Designing an antibody Fv against coiled-coil-helix-coiled-coil-helix domain-containing protein 7

The surface this antibody covers is mostly helical, with a patch of aromatic side chains next to a run of acidic and basic ones. It belongs to the target, coiled-coil-helix-coiled-coil-helix domain-containing protein 7 from Neoptera. Every structure here, like every gain, loss or tie, is computed rather than measured.

Target sequence: MAKLSNPNAARLNPCLKEQEQSYECLNKNGFDHEKCEKYFDNYNTCKKFWGQVSRNRRSKGIQPYLPDVEEREKIKAEYFKNVMDN

Starting design: VH: QVQLVQSGAEVKKPGASVKVSCKASGYTSTKYSIHWVRQAPGQGLEWMGETLTLLGLTTYNEKFKGKATMTRDTSTSTAYMELSSLRSEDTAVYYCTISPFYNDYLDYWGQGTLVTVSS VL: DIVMTQTPLSLSVTPGQPASISCRSSQSLVDPFGRLLLEWYLQKPGQSPKLLIYKGSNRASGVPDRFSGSGSGTGFTLKISRVEAEDVGVYYCFQNFDDLYTFGGGTKLEIK

Here is the predicted structure of the unmutated complex.
Amino acid sequence: MAKLSNPNAARLNPCLKEQEQSYECLNKNGFDHEKCEKYFDNYNTCKKFWGQVSRNRRSKGIQPYLPDVEEREKIKAEYFKNVMDN
Amino acid sequence: QVQLVQSGAEVKKPGASVKVSCKASGYTSTKYSIHWVRQAPGQGLEWMGETLTLLGLTTYNEKFKGKATMTRDTSTSTAYMELSSLRSEDTAVYYCTISPFYNDYLDYWGQGTLVTVSS
Amino acid sequence: DIVMTQTPLSLSVTPGQPASISCRSSQSLVDPFGRLLLEWYLQKPGQSPKLLIYKGSNRASGVPDRFSGSGSGTGFTLKISRVEAEDVGVYYCFQNFDDLYTFGGGTKLEIK
Repeated sequence: MAKLSNPNAARLNPCLKEQEQSYECLNKNGFDHEKCEKYFDNYNTCKKFWGQVSRNRRSKGIQPYLPDVEEREKIKAEYFKNVMDN
Repeated sequence: QVQLVQSGAEVKKPGASVKVSCKASGYTSTKYSIHWVRQAPGQGLEWMGETLTLLGLTTYNEKFKGKATMTRDTSTSTAYMELSSLRSEDTAVYYCTISPFYNDYLDYWGQGTLVTVSS
Repeated sequence: DIVMTQTPLSLSVTPGQPASISCRSSQSLVDPFGRLLLEWYLQKPGQSPKLLIYKGSNRASGVPDRFSGSGSGTGFTLKISRVEAEDVGVYYCFQNFDDLYTFGGGTKLEIK
């Protein structure tokens, strides 16, 4: 697991873990993108999910539009039941 | 071998709604997305939105929020797009297309469904 | 939204001659992993669009090697080294960099 380099990075990037897992795969496989496609898929899915959550909260006037770090695991679990296990 | 077959052409009056279907066959993955793309007569392609089939999560182009509703039925491998409160400006060919991985290229395309809204 | 601007709007090419189509994005399409998330599609007359180029420069299956894509950051080019009659149609660039995707306005290719 990539170590947390900056507390503000996690607050600003809800997909930091997925991004770091993708870099881990690339580093272990000589930057062969083809070998890492499932990690890129996880990162892309994460970005789409939080993008939709943020837009929905903005339309409802709920701030912060991107949920605080401590709320994210609950929100993610509610919507991503099977994605991270596949 | 992968095929996307869309429902047939529709002629509607202003104010009505229409539901276009898109049935996927020969596609074995459950991890894909279905996109809808509009092409008005003589115009270019417009991306309308995407449904991540495994998650049921839909992202809409803001232009089509409230106009289009995109759903899917995983048991029949069929996606649907419903257009409400039709206006003449909604006359277009509507394509469904599959990306085999989320945020990847649009690999397979349906034949298109012409929706004509006549006053 | 990321704006995709194509030029020219149309071009007319003598068979056997090269063609070049440009696309510009309002922001960089390079993801954190170095992938260029830009594609080219061709819609031949009366047909559905088909993928030509993905990730900036990779040819899709069955696409002849006379088609090539290049670019960096915000500027992208599709080249056809020798245009053939079967290449007529409208070419679209497309970004899948963020979760709100956009097509360019299209470039119509015709034979002189």

Numbering is sequential along each chain. Binder residues are marked VH or VL, and unmarked residues are the target's. Initially, VL F33 lies among Y23, L26, F40 and Y43, while VH E50 and VL D99 form salt bridges with K48 and R55, respectively.

1. What does VH N103→K + VL R35→T do to the starting design? Prediction: it ranks about the same and is not kept. The lysine grazes T45, where asparagine had no steady partner, while threonine nearly loses arginine's contact with F40. Gains and losses elsewhere may also balance out.

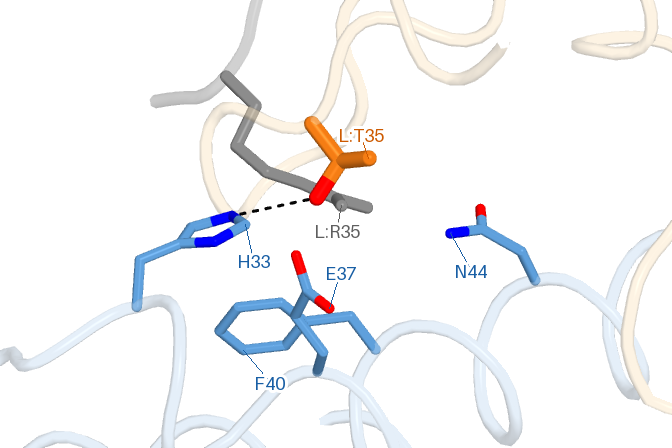
VL R35→T near target F40 and N44, with the old side chain gray, the new one orange and the target's residues blue. Throughout, dashed lines are the polar contacts of just the one model drawn; the text counts only contacts that most of the models share.

2. How does VL P32→K + VL F33→Y + VL R35→I fare? Prediction: it is far inferior by the score, and the start stands. The original residues all rest on the aromatic patch or its rim. The variant cannot be placed reliably, so there are no new contacts to show which change is responsible.

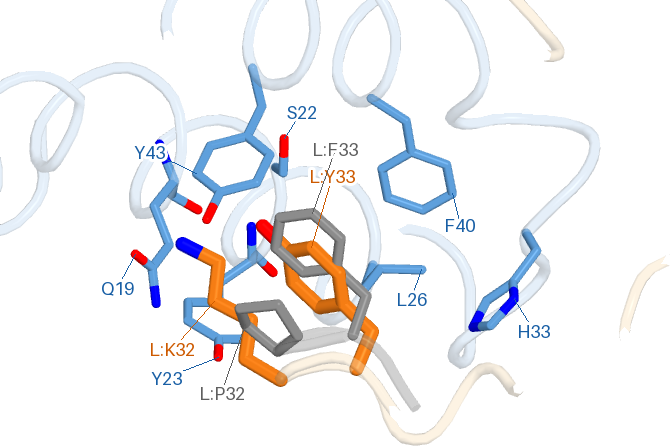
VL F33→Y and VL P32→K, laid onto the earlier pose, near target Y23, F40 and Y43.

3. What comes of VH L54→A + VH F101→L + VH Y102→S? Prediction: the calculation favors it, making it the best design so far. Both aromatic residues only brushed D41; now leucine sits against it and serine adds a backbone hydrogen bond. Alanine gives up a faint contact with V83. Smaller side chains may let CDR-H3 settle closer, though no change is tested alone.

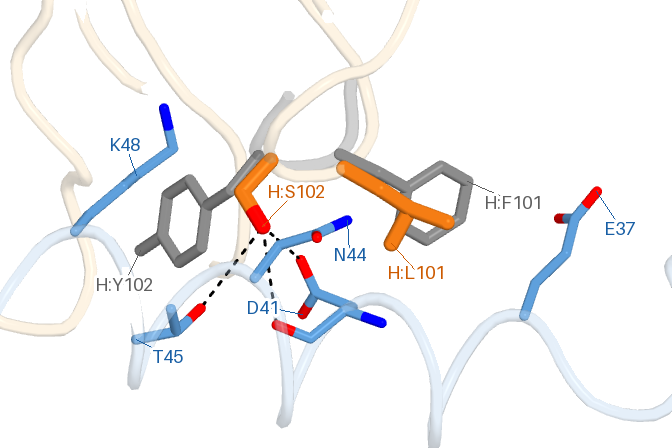
VH Y102→S and VH F101→L beside target D41, N44 and T45.

4. Where does VH S102→R + VL R35→V stand against that design? Prediction: it ranks worse and is dropped. The backbone hydrogen bond at VH 102 moves from D41 to T45, and valine reaches F40 but no longer H33. The pose shifts and VH E50 loses its salt bridge to K48, a plausible cost.

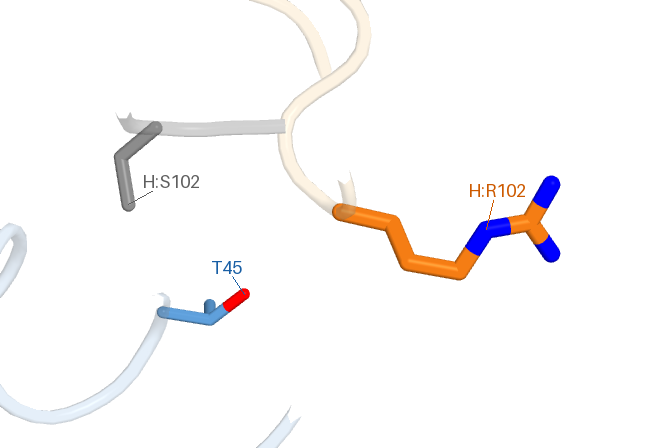
VH S102→R near target T45, with the old binder laid onto the new pose.

5. What about VH N103→D + VL L100→F? Prediction: it is expected to bind more weakly and is set aside. Asparagine only skimmed N44; aspartate gains a backbone hydrogen bond with K48 but brings its negative charge near D41, probably causing repulsion. In the shifted pose, phenylalanine also retains little of leucine's contact with R55.

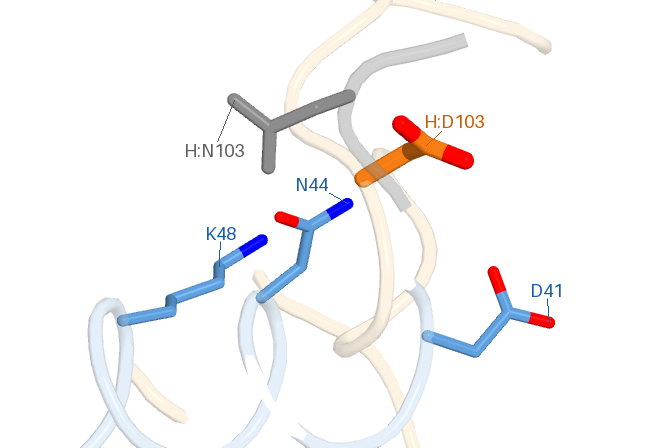
VH N103→D among target D41, N44 and K48.

6. How does VL R35→Y + VL D99→R + VL L100→I compare? Prediction: it is strongly disfavored by the calculation and discarded. No dependable pose emerges. Turning the aspartate that pairs with R55 into arginine could cause repulsion near R55 and K48, but the other changes may contribute.

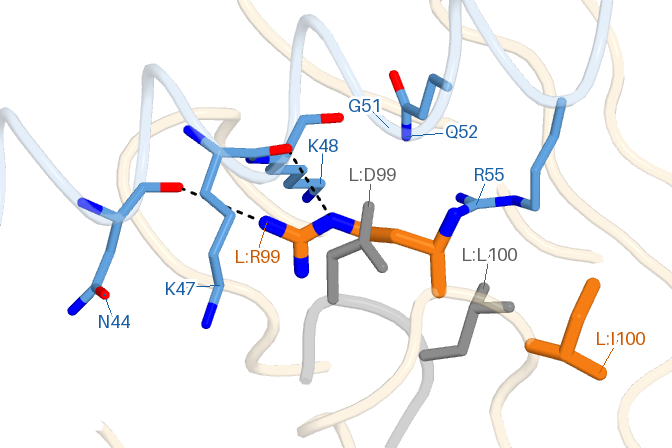
VL D99→R and VL L100→I near target K48, Q52 and R55.

7. What follows from VL F33→L + VL F97→G + VL D99→S? Prediction: the variant is inferior by the score, so the step 3 design stays. Leucine keeps only Y43 from phenylalanine's broad footprint, serine loses the R55 salt bridge, and glycine drops a marginal contact with K47. Both lost packing and lost charge pairing could matter.

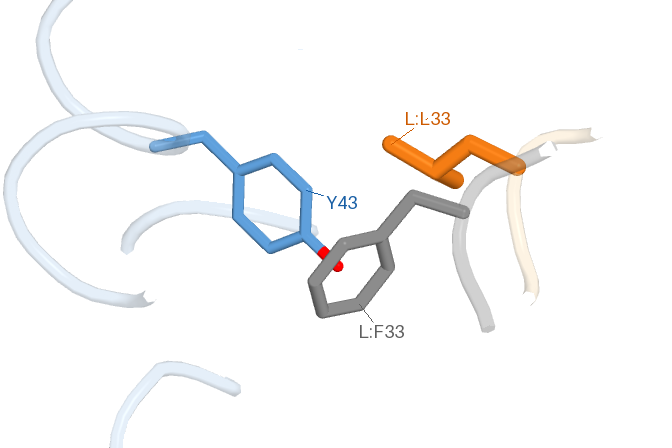
VL F33→L beside target Y43, with the old binder laid onto the new pose.

8. What is the effect of VH S102→K + VL P32→D? Prediction: the ranking is essentially unchanged, and neither change is kept. Aspartate trades proline's backbone hydrogen bond with Y23 for a hydrogen bond to Y43 and a salt bridge to K47. Lysine loses serine's bond to D41, and the shifted pose separates VH E50 from K48, perhaps cancelling those gains.

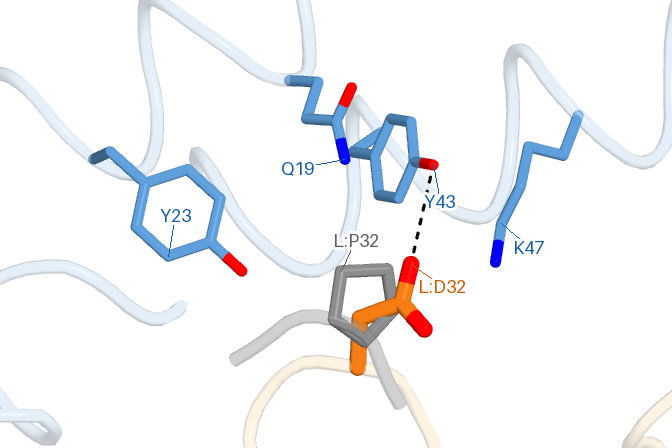
VL P32→D with target Y23, Y43 and K47.

9. How does VL F33→A + VL D99→L turn out? Prediction: it ranks far worse and is dropped. The model finds no trustworthy pose. Alanine presumably cannot fill the ring's place in the aromatic patch, and leucine has no charge to pair with R55.

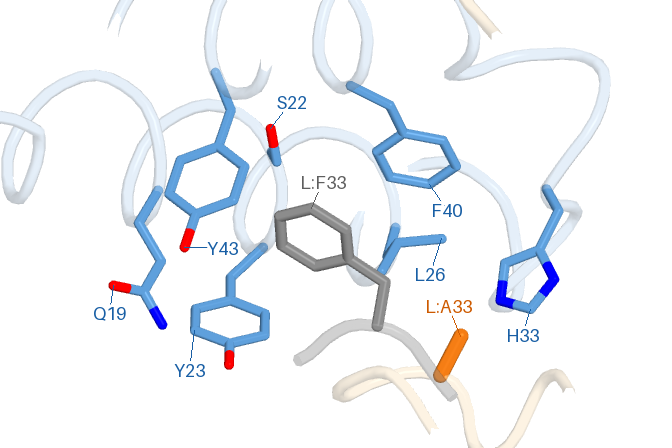
VL F33→A, laid onto the earlier pose, among target Y23, L26, F40 and Y43.

10. What happens with VH S29→F + VL D99→Y? Prediction: it is superior by the score and becomes the best design so far. Tyrosine gives up the K48 contact and the R55 salt bridge and instead lies against R55, as aromatic rings often do with arginine. The pose shifts, bringing VH E50 and VH L52 to Q52. VH 29 has no steady contact before or after, though an indirect contribution remains possible.

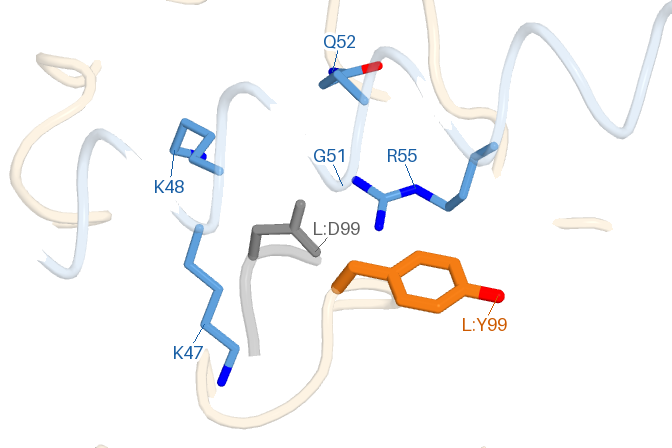
VL D99→Y near target K48, Q52 and R55.

11. Where does VH D107→G + VL N58→R land? Prediction: about level with the step 10 design, which stays. Neither original residue holds the target steadily, nor does the glycine. Arginine gains a salt bridge to E37, perhaps offset by a lost backbone hydrogen bond between VH T58 and N56.

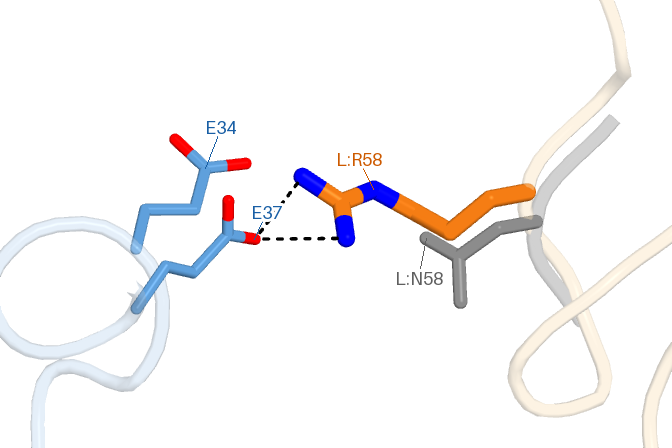
VL N58→R near target E34 and E37.

12. What does VL R35→Y + VL Y101→L yield? Prediction: a near tie, and nothing is carried forward. The new tyrosine rests against H33 as well as F40 but lacks arginine's hydrogen bond to N44, while leucine forfeits the bond to K48. Added packing may compensate for the lost polar contacts.

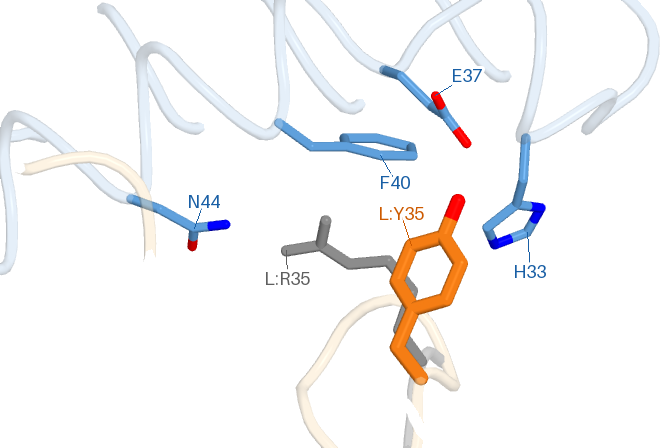
VL R35→Y beside target H33, F40 and N44.

13. How is VH S33→V + VL Y101→E judged? Prediction: the calculation disfavors it, and it is left behind. Glutamate turns tyrosine's hydrogen bond to K48 into a salt bridge, while valine loses serine's slight contact there. Backbone hydrogen bonds with Q52 and N56 disappear, but they also do in step 12, so the contacts do not clearly explain the drop.

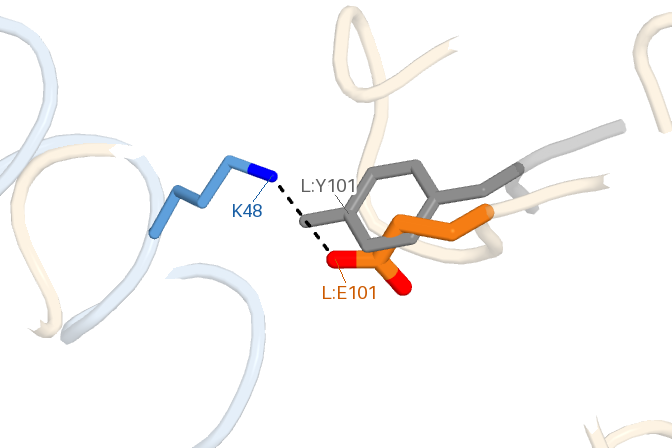
VL Y101→E with target K48.

14. What results from VH L55→I + VL F33→I? Prediction: modelled binding is weaker, so the step 10 design remains. VH I55 keeps Y79 and reaches N82 but leaves F49 and E78. VL I33 loses L26 and the backbone hydrogen bond with H33. Isoleucine is hydrophobic too, which suggests that shape matters at one or both sites.

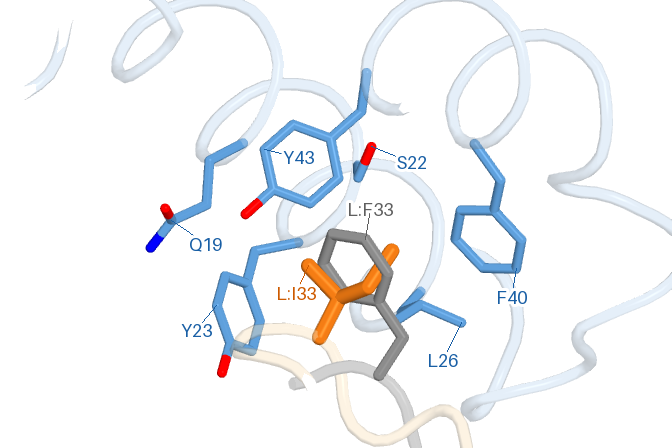
VL F33→I among target Y23, L26, F40 and Y43.

15. How does VH S33→L + VL G34→R perform? Prediction: it is expected to bind more tightly, and both changes are kept. Leucine presses against K48, which serine scarcely reached. Arginine lies along F31, whereas glycine only grazed H33. Either longer side chain may help by filling unused space.

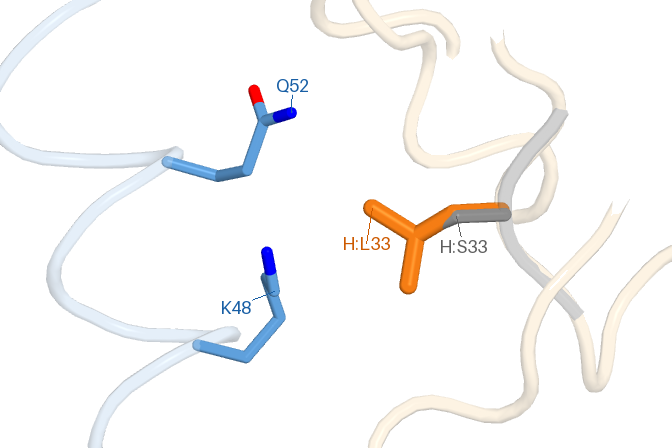
VH S33→L near target K48 and Q52.

The step 15 design is the best overall and ranks far better than the start. It carries VH S29→F + VH S33→L + VH L54→A + VH F101→L + VH Y102→S + VL G34→R + VL D99→Y, and its interface is modelled with confidence.

Final design: VH: QVQLVQSGAEVKKPGASVKVSCKASGYTFTKYLIHWVRQAPGQGLEWMGETLTALGLTTYNEKFKGKATMTRDTSTSTAYMELSSLRSEDTAVYYCTISPLSNDYLDYWGQGTLVTVSS VL: DIVMTQTPLSLSVTPGQPASISCRSSQSLVDPFRRLLLEWYLQKPGQSPKLLIYKGSNRASGVPDRFSGSGSGTGFTLKISRVEAEDVGVYYCFQNFDYLYTFGGGTKLEIK

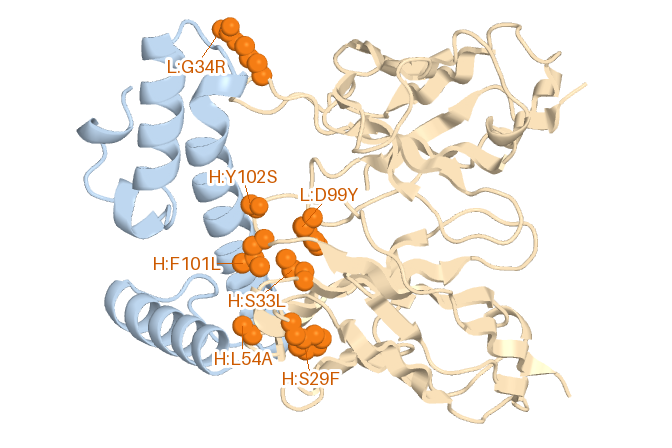
The final complex, with the target pale blue, the binder pale orange and side chains that differ from the start as orange spheres.

For this target, the predictions favor phenylalanine at VL 33, seated among Y23, L26, F40 and Y43. Every variant replacing it ranks worse, although each carries other changes. They also favor hydrophobic CDR-H2 side chains, VH L52, VH A54, VH L55 and VH L57, across F49, V53 and Y79.

Around K48, the favored design combines packing from VH L33 and VH L101 with negative charge from VH E50 and VH D104. It also has a small serine at VH 102 by D41, tyrosine at VL 99 against R55 and arginine at VL 34 against F31, each introduced alongside other changes.

The calculations argue against an acid near D41, a base facing R55, and assuming that an extra salt bridge helps: new pairs with K47, E37 and K48 each appear in variants that rank no better.